Changes to a nanobody against a Flavobacteriaceae DUF2007 protein

The target is a DUF2007 domain-containing protein from Flavobacteriaceae.

Target sequence: MAFIKVFSGSLVEVQYVRQILQDQGIEPIVRDTTSSAAISGFGALTPNFQELFVHSDQEIKVKEIISSIK

Starting nanobody, numbered sequentially along the chain: QVQLQESGGGLVQPGGSLRLSCAASGFPFDDSQLYWVRQAPEKGLEWVSTIGYILLLTYYKDSVKGRFTVSRDNAKNTLYLQMNSLKPEDAAQYYCATELLGSEDEPYRGQGTQVTVSS

Predicted starting complex, target first:
């Protein structure tokens, strides 16, 4: 059972996407980019960015939802 | 495979302008967060700008705000960086980069394009 990154952005963007997912019964895990910067190499340079992770079983549904709000 | 190819670098005088382009292929460009980063000699990699894909919001390092503008053209799979009022401290190798969804690996980046600002 794995979690995958489905979105990253500013606090405002993450809150927006998280609310939409919650309305569909999906609770993403929010991770601070400070922790991700140690992993990715770029995130630490982009202050106040956050990442959203969902269970792999939810990947297709979440990607469809996120695509629909563009 | 993921490919990113930067272009548009060159030599300009202080106060001049350059427009960088990044041609992308091999990934879902319009569903990817895109970055500009730079590296000057004997320095680490420095973040310059980010553009999102949901709200298309743009973010900049403080020292470039008001001078640089990031944009994307999803129809052409191309990322741009308009650089105005260039300063000697902006001289660097510029790279575009992306983080693929579903991966925690290091972001992909291209080979870079050199920006030189003569004094």
């Amino acid at each position: 059972m794995a979690f995958i990154k489905v979105f990253s952005g500013s606090l405002v963007e993450v809150q927006y996407v998280r609310q939409i997912l919650q309305d569909q019964g999906i609770e993403p895990i929010v991770r601070d980019t400070t922790s991700s910067a140690a992993i990715s190499g770029f995130g630490a340079l982009t202050p106040n960015f956050q990442e959203l992770f969902v269970h792999s079983d939810q990947e297709i549904k979440v990607k469809e939802i996120i695509s629909s709000i563009k | 495979q993921v490919q990113l190819q930067e272009s548009g670098g060159g030599l300009v005088q202080p106060g001049g302008s350059l427009r960088l382009s990044c041609a992308a292929s091999g990934f879902p460009f319009d569903d990817s967060q895109l970055y500009w980063v730079r590296q000057a000699p004997e320095k680490g990699l420095e973040w310059v700008s980010t553009i999102g894909y949901i709200l298309l919001l743009t973010y900049y390092k403080d020292s470039v705000k008001g001078r640089f503008t990031v944009s994307r053209d999803n129809a052409k799979n191309t990322l741009y960086l308009q650089m105005n009022s260039l300063k000697p401290e902006d001289a660097a190798q510029y790279y575009c980069a992306t983080e693929l969804l579903g991966s925690e690996d290091e972001p992909y980046r291209g080979q870079g394009t050199q920006v030189t600002v003569s004094s």

All structures and outcomes here are computed rather than measured, so read every effect on binding as a prediction.

For the binder in complex with the target, Leu100→Tyr in CDR3 is predicted to be an affinity-neutral change. The nanobody cannot be placed reliably on the target with either residue, so there are no contacts to interpret. The starting design remains the incumbent, the best so far and the parent of the next mutant.

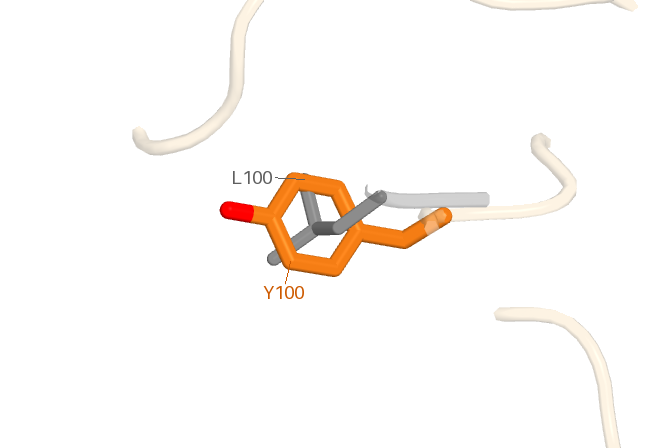
Leu100→Tyr is shown with the old side chain gray and the new one orange; target residues, blue in close-ups, are too distant to appear. Only one of the repeated predictions is pictured each time, with dashes for its possible hydrogen bonds; some don't hold up in repeat predictions, and the text doesn't count them.

The predicted outcome of Gln33→Asn in CDR1 is a large gain in binding. The complex now has a well-defined arrangement, with Asn33 hydrogen-bonding to both the backbone and side chain of target Ser8. Asparagine is one methylene shorter than glutamine, which plausibly sets its amide at a better distance from this target strand. This mutant becomes the incumbent.

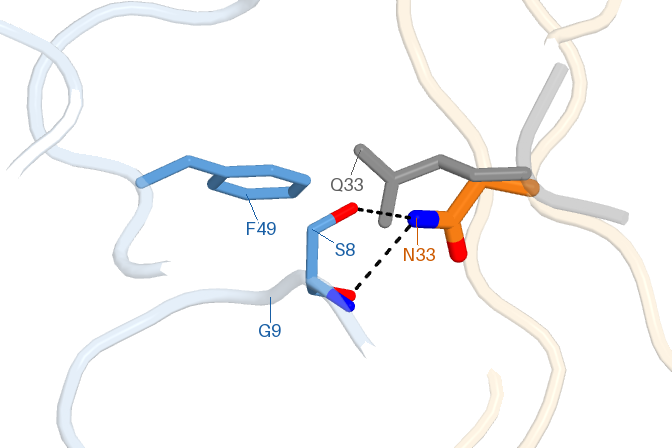
Gln33→Asn is shown beside target Ser8, Gly9 and Phe49.

Once Gly52→Asn/Leu101→Val is introduced, the modeled interaction weakens sharply. In the incumbent, Gly52 in CDR2 just grazes target Glu13, while Leu101 in CDR3 lies along target strand residues Lys5, Val6 and Phe7. The mutant has no dependable placement. Asparagine may crowd a spot that suits glycine, or valine may fall short of the strand, but the two effects cannot be separated.

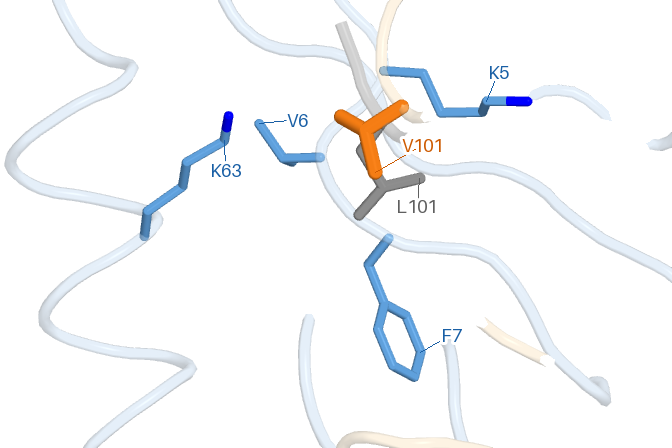
Leu101→Val is shown with target Lys5, Val6, Phe7 and Lys63.

Leu55→Ile/Tyr108→His renders the binder less potent in its predicted binding. Leu55 in CDR2 rests against target helix residues Glu13 and Tyr16, whereas isoleucine keeps only Glu13, and neighboring binder Ile54 loses target Val17. In CDR3, His108 gives up the tyrosine's glancing contact with target Phe42. Binder Glu99 also ends up near the like charge of target Glu51. Poorer packing on the helix is a reasonable explanation, though neither change is tested alone.

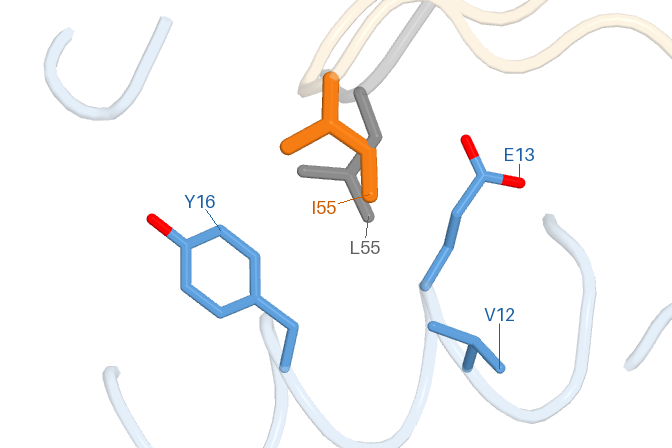
Leu55→Ile is shown against target Val12, Glu13 and Tyr16.

The binder bearing Asp31→Asn/Ile54→Pro is predicted to underperform the incumbent by a wide margin. Asp31 in CDR1 makes a hydrogen bond to target Ser67 and a salt bridge to target Lys70, and Ile54 in CDR2 sits among target Phe7, Tyr16, Val17, Ile66 and Ile69. With both replaced, no convincing complex emerges. Asparagine removes the charge, while proline constrains the loop and offers less hydrophobic reach, so either could be responsible.

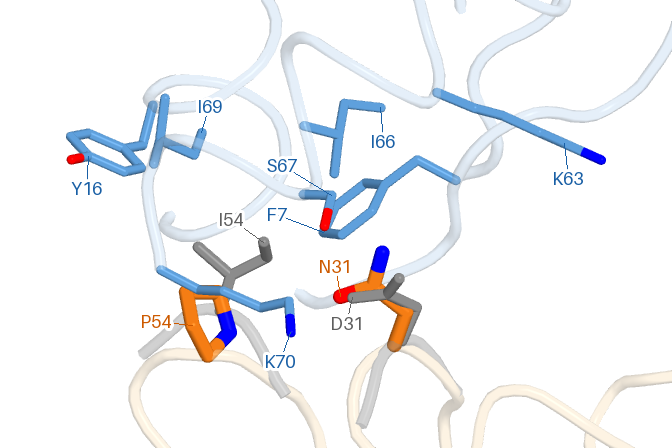
Asp31→Asn/Ile54→Pro is laid onto the earlier design's pose, among target Phe7, Tyr16, Ile66, Ser67, Ile69 and Lys70.

In the modeled complex, Tyr35→Phe/Tyr108→Asn is an affinity-neutral pair of changes. Tyr35 in CDR1 only brushes target Ser8 and Thr46, whereas phenylalanine packs against target Phe42, Gly43 and Phe49. Asn108 makes no lasting contact. Elsewhere, gains such as a hydrogen bond from binder Trp47 to target Thr46 come with losses, including the salt bridge from binder Glu99 to target Lys5. These appear to cancel, and the incumbent stays.

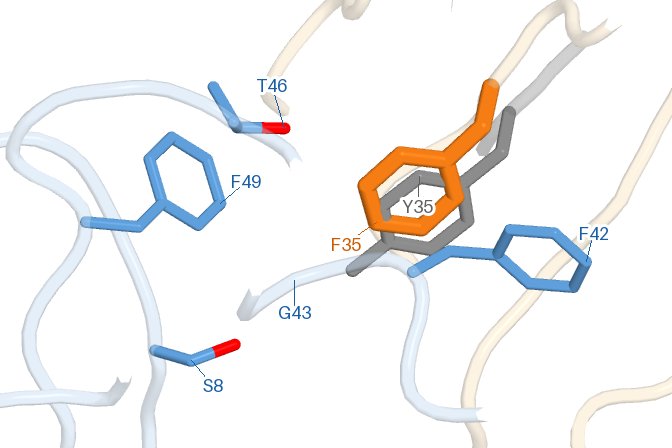
Tyr35→Phe is shown with target Ser8, Phe42, Gly43, Thr46 and Phe49.

The computed outcome of Asp30→Ser/Pro107→Asp is a gain in binding. In CDR3, Asp107 keeps the proline's contact with target Phe42 and also meets target Gly41, hydrogen-bonding to its backbone. In CDR1, Ser30 loses a backbone hydrogen bond to target Lys70, but binder Asp31 settles against target Ser67 and Lys70. Binder Tyr35 picks up target Phe42, while binder Asn33 loses its bond to the target Ser8 side chain. The new bond at 107 looks useful, though this mutant alone cannot assign credit. Both changes are carried forward.

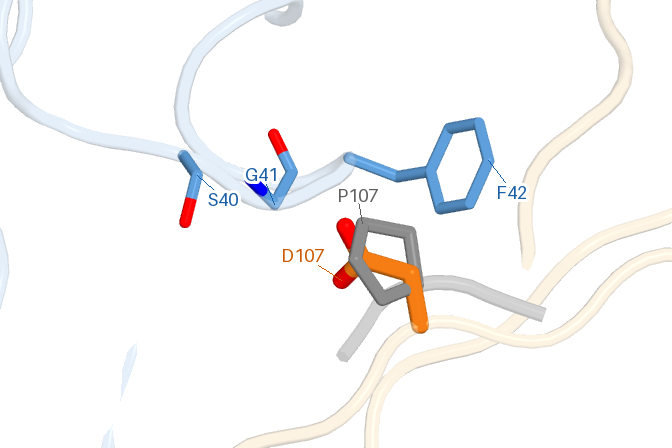
Pro107→Asp is shown beside target Ser40, Gly41 and Phe42.

With Ile54→Val introduced, the predicted interaction persists essentially unaltered. Valine touches the same target residues as isoleucine does in this incumbent: Phe7, Tyr16, Val17 and Ile69. The hydrophobic patch seems to accept either branched side chain, and the incumbent keeps Ile54.

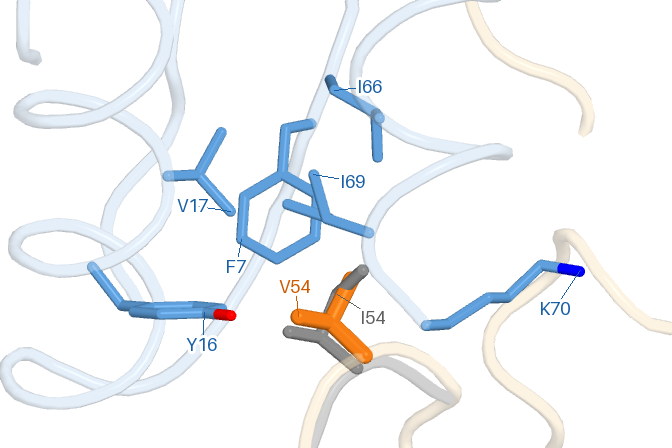
Ile54→Val is shown among target Phe7, Tyr16, Val17 and Ile69.

Tyr35→His/Leu55→Phe is expected to make the binder less potent. Tyr35 now packs against target Phe42 and Gly43 and hydrogen-bonds to the Gly43 backbone; the shorter histidine retains only Phe42. Phe55 adds target Val12 to the leucine's contacts. Among other shifts, binder Asp31 loses target Ser67 and binder Tyr53 loses target Ile66. Hydrogen bonds regained at binder positions 30 and 33 apparently do not compensate, and neither change is kept.

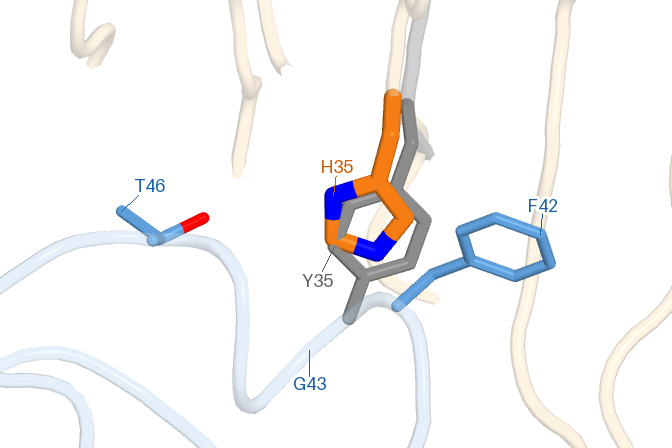
Tyr35→His is shown with target Phe42, Gly43 and Thr46.

The binder bearing Ile54→Trp/Leu55→Phe falls far below the incumbent in predicted binding. Trp54 keeps target Phe7 and Ile69 but trades Tyr16 and Val17 for Glu13, Ile66 and Lys70. Phe55 makes a backbone hydrogen bond to target Glu13 yet also loses Tyr16, and binder Asp31 loses its hold on target Ser67 and its packing on Lys70. Since Phe55 reaches target Tyr16 in the previous mutant, I suspect the bulky indole displaces the loop, although tryptophan is not tested alone.

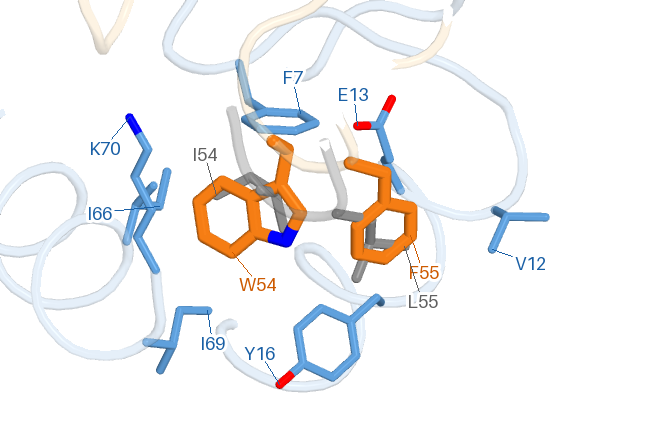
Ile54→Trp/Leu55→Phe is shown against target Phe7, Glu13, Tyr16, Ile66, Ile69 and Lys70.

For the modeled complex, the reversion Asn33→Gln is an affinity-reducing change. Asparagine bonds to the backbone of target Ser8; glutamine bonds to its side chain instead and leans on target Phe49. Nearby, binder Tyr35 exchanges its packing on target Phe42 and Gly43 for target Leu45. The extra methylene seems to disturb the local fit, and Asn33 stays.

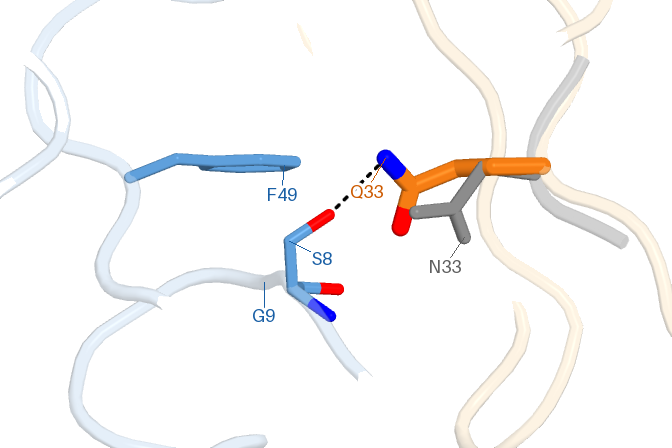
Asn33→Gln is shown beside target Ser8, Gly9 and Phe49.

The outcome of Leu56→Gly/Asp105→Glu is a predicted gain in binding. Position 56 in CDR2 has no persistent target contact before or after, and position 105 in CDR3 forms a salt bridge with target Lys5 either way. Binder Glu99 even loses a hydrogen bond to the backbone of target Phe42, so the contacts do not explain the gain. Glycine might ease the CDR2 turn, or glutamate might reach the lysine more comfortably. Both changes enter the incumbent.

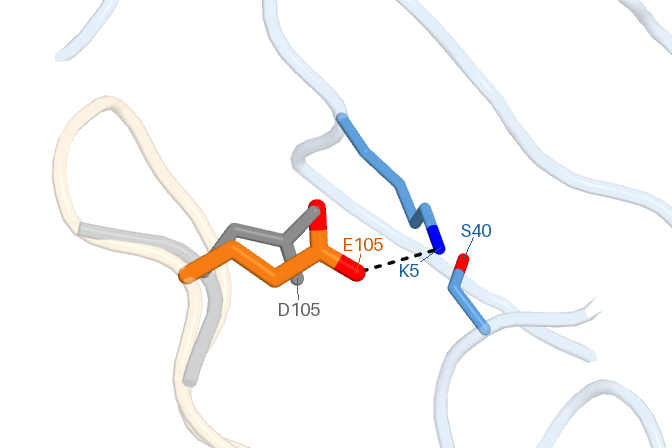
Asp105→Glu is shown with target Lys5 and Ser40.

When Ile54→Val is introduced into this new incumbent, the computed interaction stays about the same. Both residues again contact target Phe7, Tyr16, Val17 and Ile69, suggesting that isoleucine's extra carbon contributes little. Ile54 is retained.

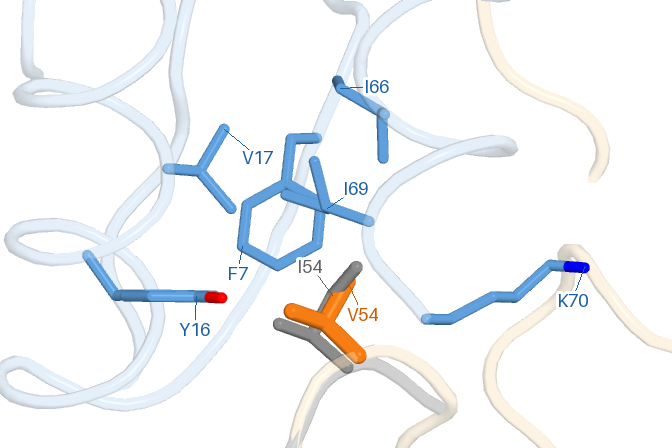
Ile54→Val is shown with target Phe7, Tyr16, Val17 and Ile69 around it.

Leu101→Tyr leaves the binder less potent in the prediction. Tyrosine preserves the packing on target Lys5, Val6 and Phe7 and the backbone hydrogen bond to target Lys63. It also reaches target Ser8, and binder Glu105 gains packing on target Lys5. Nothing in these contacts accounts for the loss, though a rigid, polar-tipped ring may suit the strand less well. Leu101 stays.

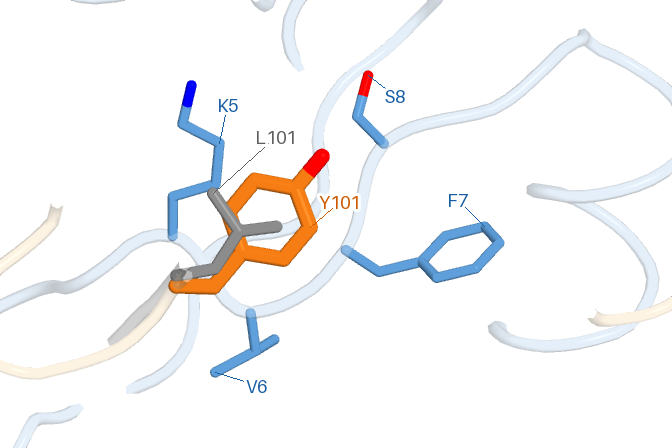
Leu101→Tyr is shown along target Lys5, Val6, Phe7 and Ser8.

The binder bearing Asp107→Pro is predicted to underperform the incumbent. Proline touches target Ser40 and Phe42, but its side chain cannot hydrogen-bond to the backbone of target Gly41. Binder Tyr35 loses its packing on target Phe42 and Gly43, while binder Glu99 gains a salt bridge to target Lys5 but approaches target Glu51. Because Ser30 remains in the binder, this reversion isolates position 107 and shows that the aspartate, which is kept, contributes on its own.

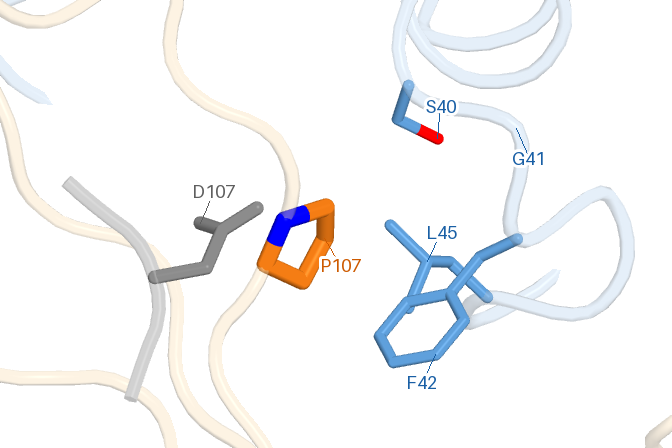
Asp107→Pro is shown beside target Ser40, Gly41, Phe42 and Leu45.

In the computed complex, Ala97→Asp at the base of CDR3 is an affinity-reducing change. Both residues contact target Phe42, but pressing a carboxylate against a phenyl ring probably carries a desolvation cost that a methyl group avoids. Binder Tyr35 loses that ring, and the hydrogen bond from binder Trp47 to target Thr46 goes, as does the one from the binder's Ser103 backbone to target Glu59. New bonds to target Ser8 apparently fall short of compensating, and Ala97 stays.

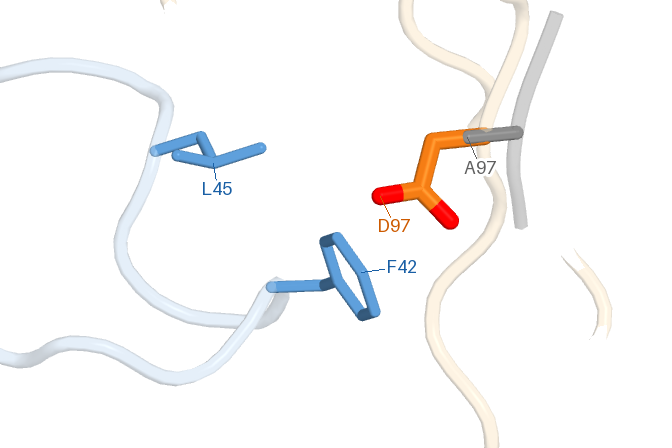
Ala97→Asp is shown with target Phe42 and Leu45.

The predicted outcome of Asn33→Gln/Tyr59→Phe is a loss of binding. Tyr59 in CDR2 hydrogen-bonds to target Ser10 and Glu13. Without the hydroxyl, both bonds and the contact with target Thr46 disappear, though the ring still lies on target Ser10 and Phe49. Gln33 here bonds to both the backbone and side chain of target Ser8. The missing hydroxyl is a plausible cost, but glutamine is already unfavorable alone, so the share due to Phe59 is unknown. Neither is kept.

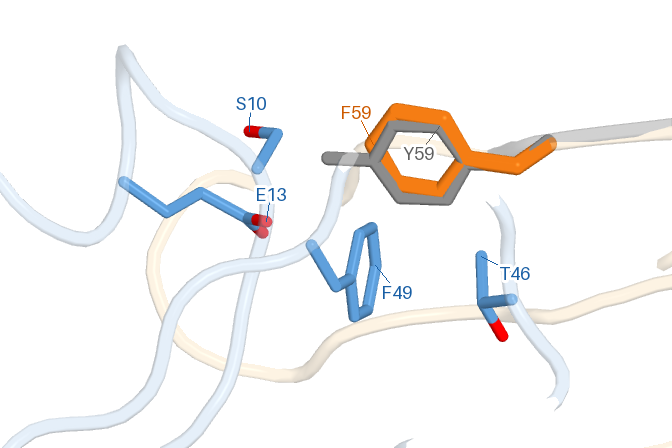
Tyr59→Phe is shown among target Ser10, Glu13, Thr46 and Phe49.

Once Asn33→Gln is introduced alone into this incumbent, the modeled interaction weakens. Glutamine again swaps the bond to the backbone of target Ser8 for one to its side chain. It can reach that backbone, as the preceding mutant shows, but the shorter asparagine seems to do so more consistently and is retained.

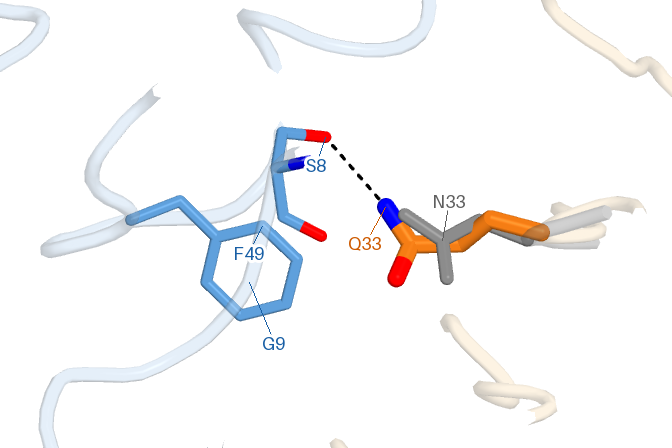
Asn33→Gln is shown with target Ser8, Gly9 and Phe49 nearby.

The best design overall carries Asp30→Ser/Gln33→Asn/Leu56→Gly/Asp105→Glu/Pro107→Asp. It is predicted to bind far better than the starting nanobody, and its interface is modeled with confidence.

Final sequence: QVQLQESGGGLVQPGGSLRLSCAASGFPFSDSNLYWVRQAPEKGLEWVSTIGYILGLTYYKDSVKGRFTVSRDNAKNTLYLQMNSLKPEDAAQYYCATELLGSEEEDYRGQGTQVTVSS

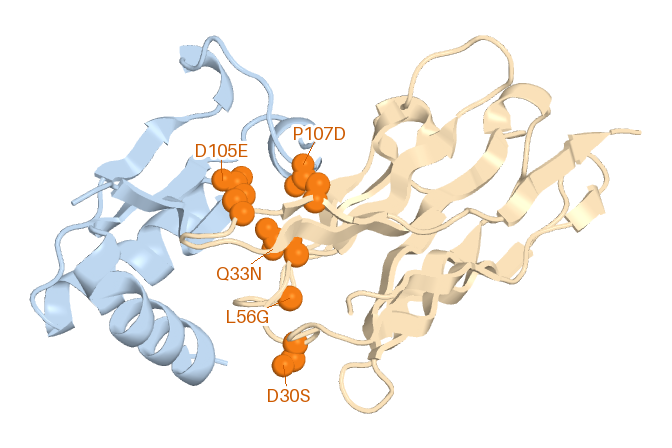
The final complex is shown with the target pale blue, the binder pale orange, and side chains that differ from the start as orange spheres.

Along the target strand from Lys5 to Ser8, the predictions favor a short amide at binder position 33 and an aliphatic side chain at 101. Asn33, bonded to the target backbone, gives the clearest single gain, while glutamine there and tyrosine in place of Leu101 both fare worse. Around target Gly41 and Phe42, they favor Asp107 as a hydrogen-bonding partner over proline, and the small, nonpolar Ala97 over aspartate. Tyrosine or phenylalanine appears suitable at binder position 35, though that evidence comes from paired changes.

On the hydrophobic patch of target Phe7, Tyr16, Val17 and Ile69, the predictions favor a modest branched residue at binder position 54, isoleucine or valine, with Leu55 beside it. Proline and tryptophan at 54 each occur in pairs with large predicted losses and are best avoided. The polar contacts to preserve, on less direct evidence, are binder Asp31 with target Ser67 and Lys70, binder Tyr59 with target Ser10 and Glu13, and an acid at binder position 105 facing target Lys5, where glutamate is favored in combination with binder Gly56. Overall, the predictions favor closely fitting side chains and hydrogen bonds to the target backbone over added bulk, even when the larger residue touches more of the target.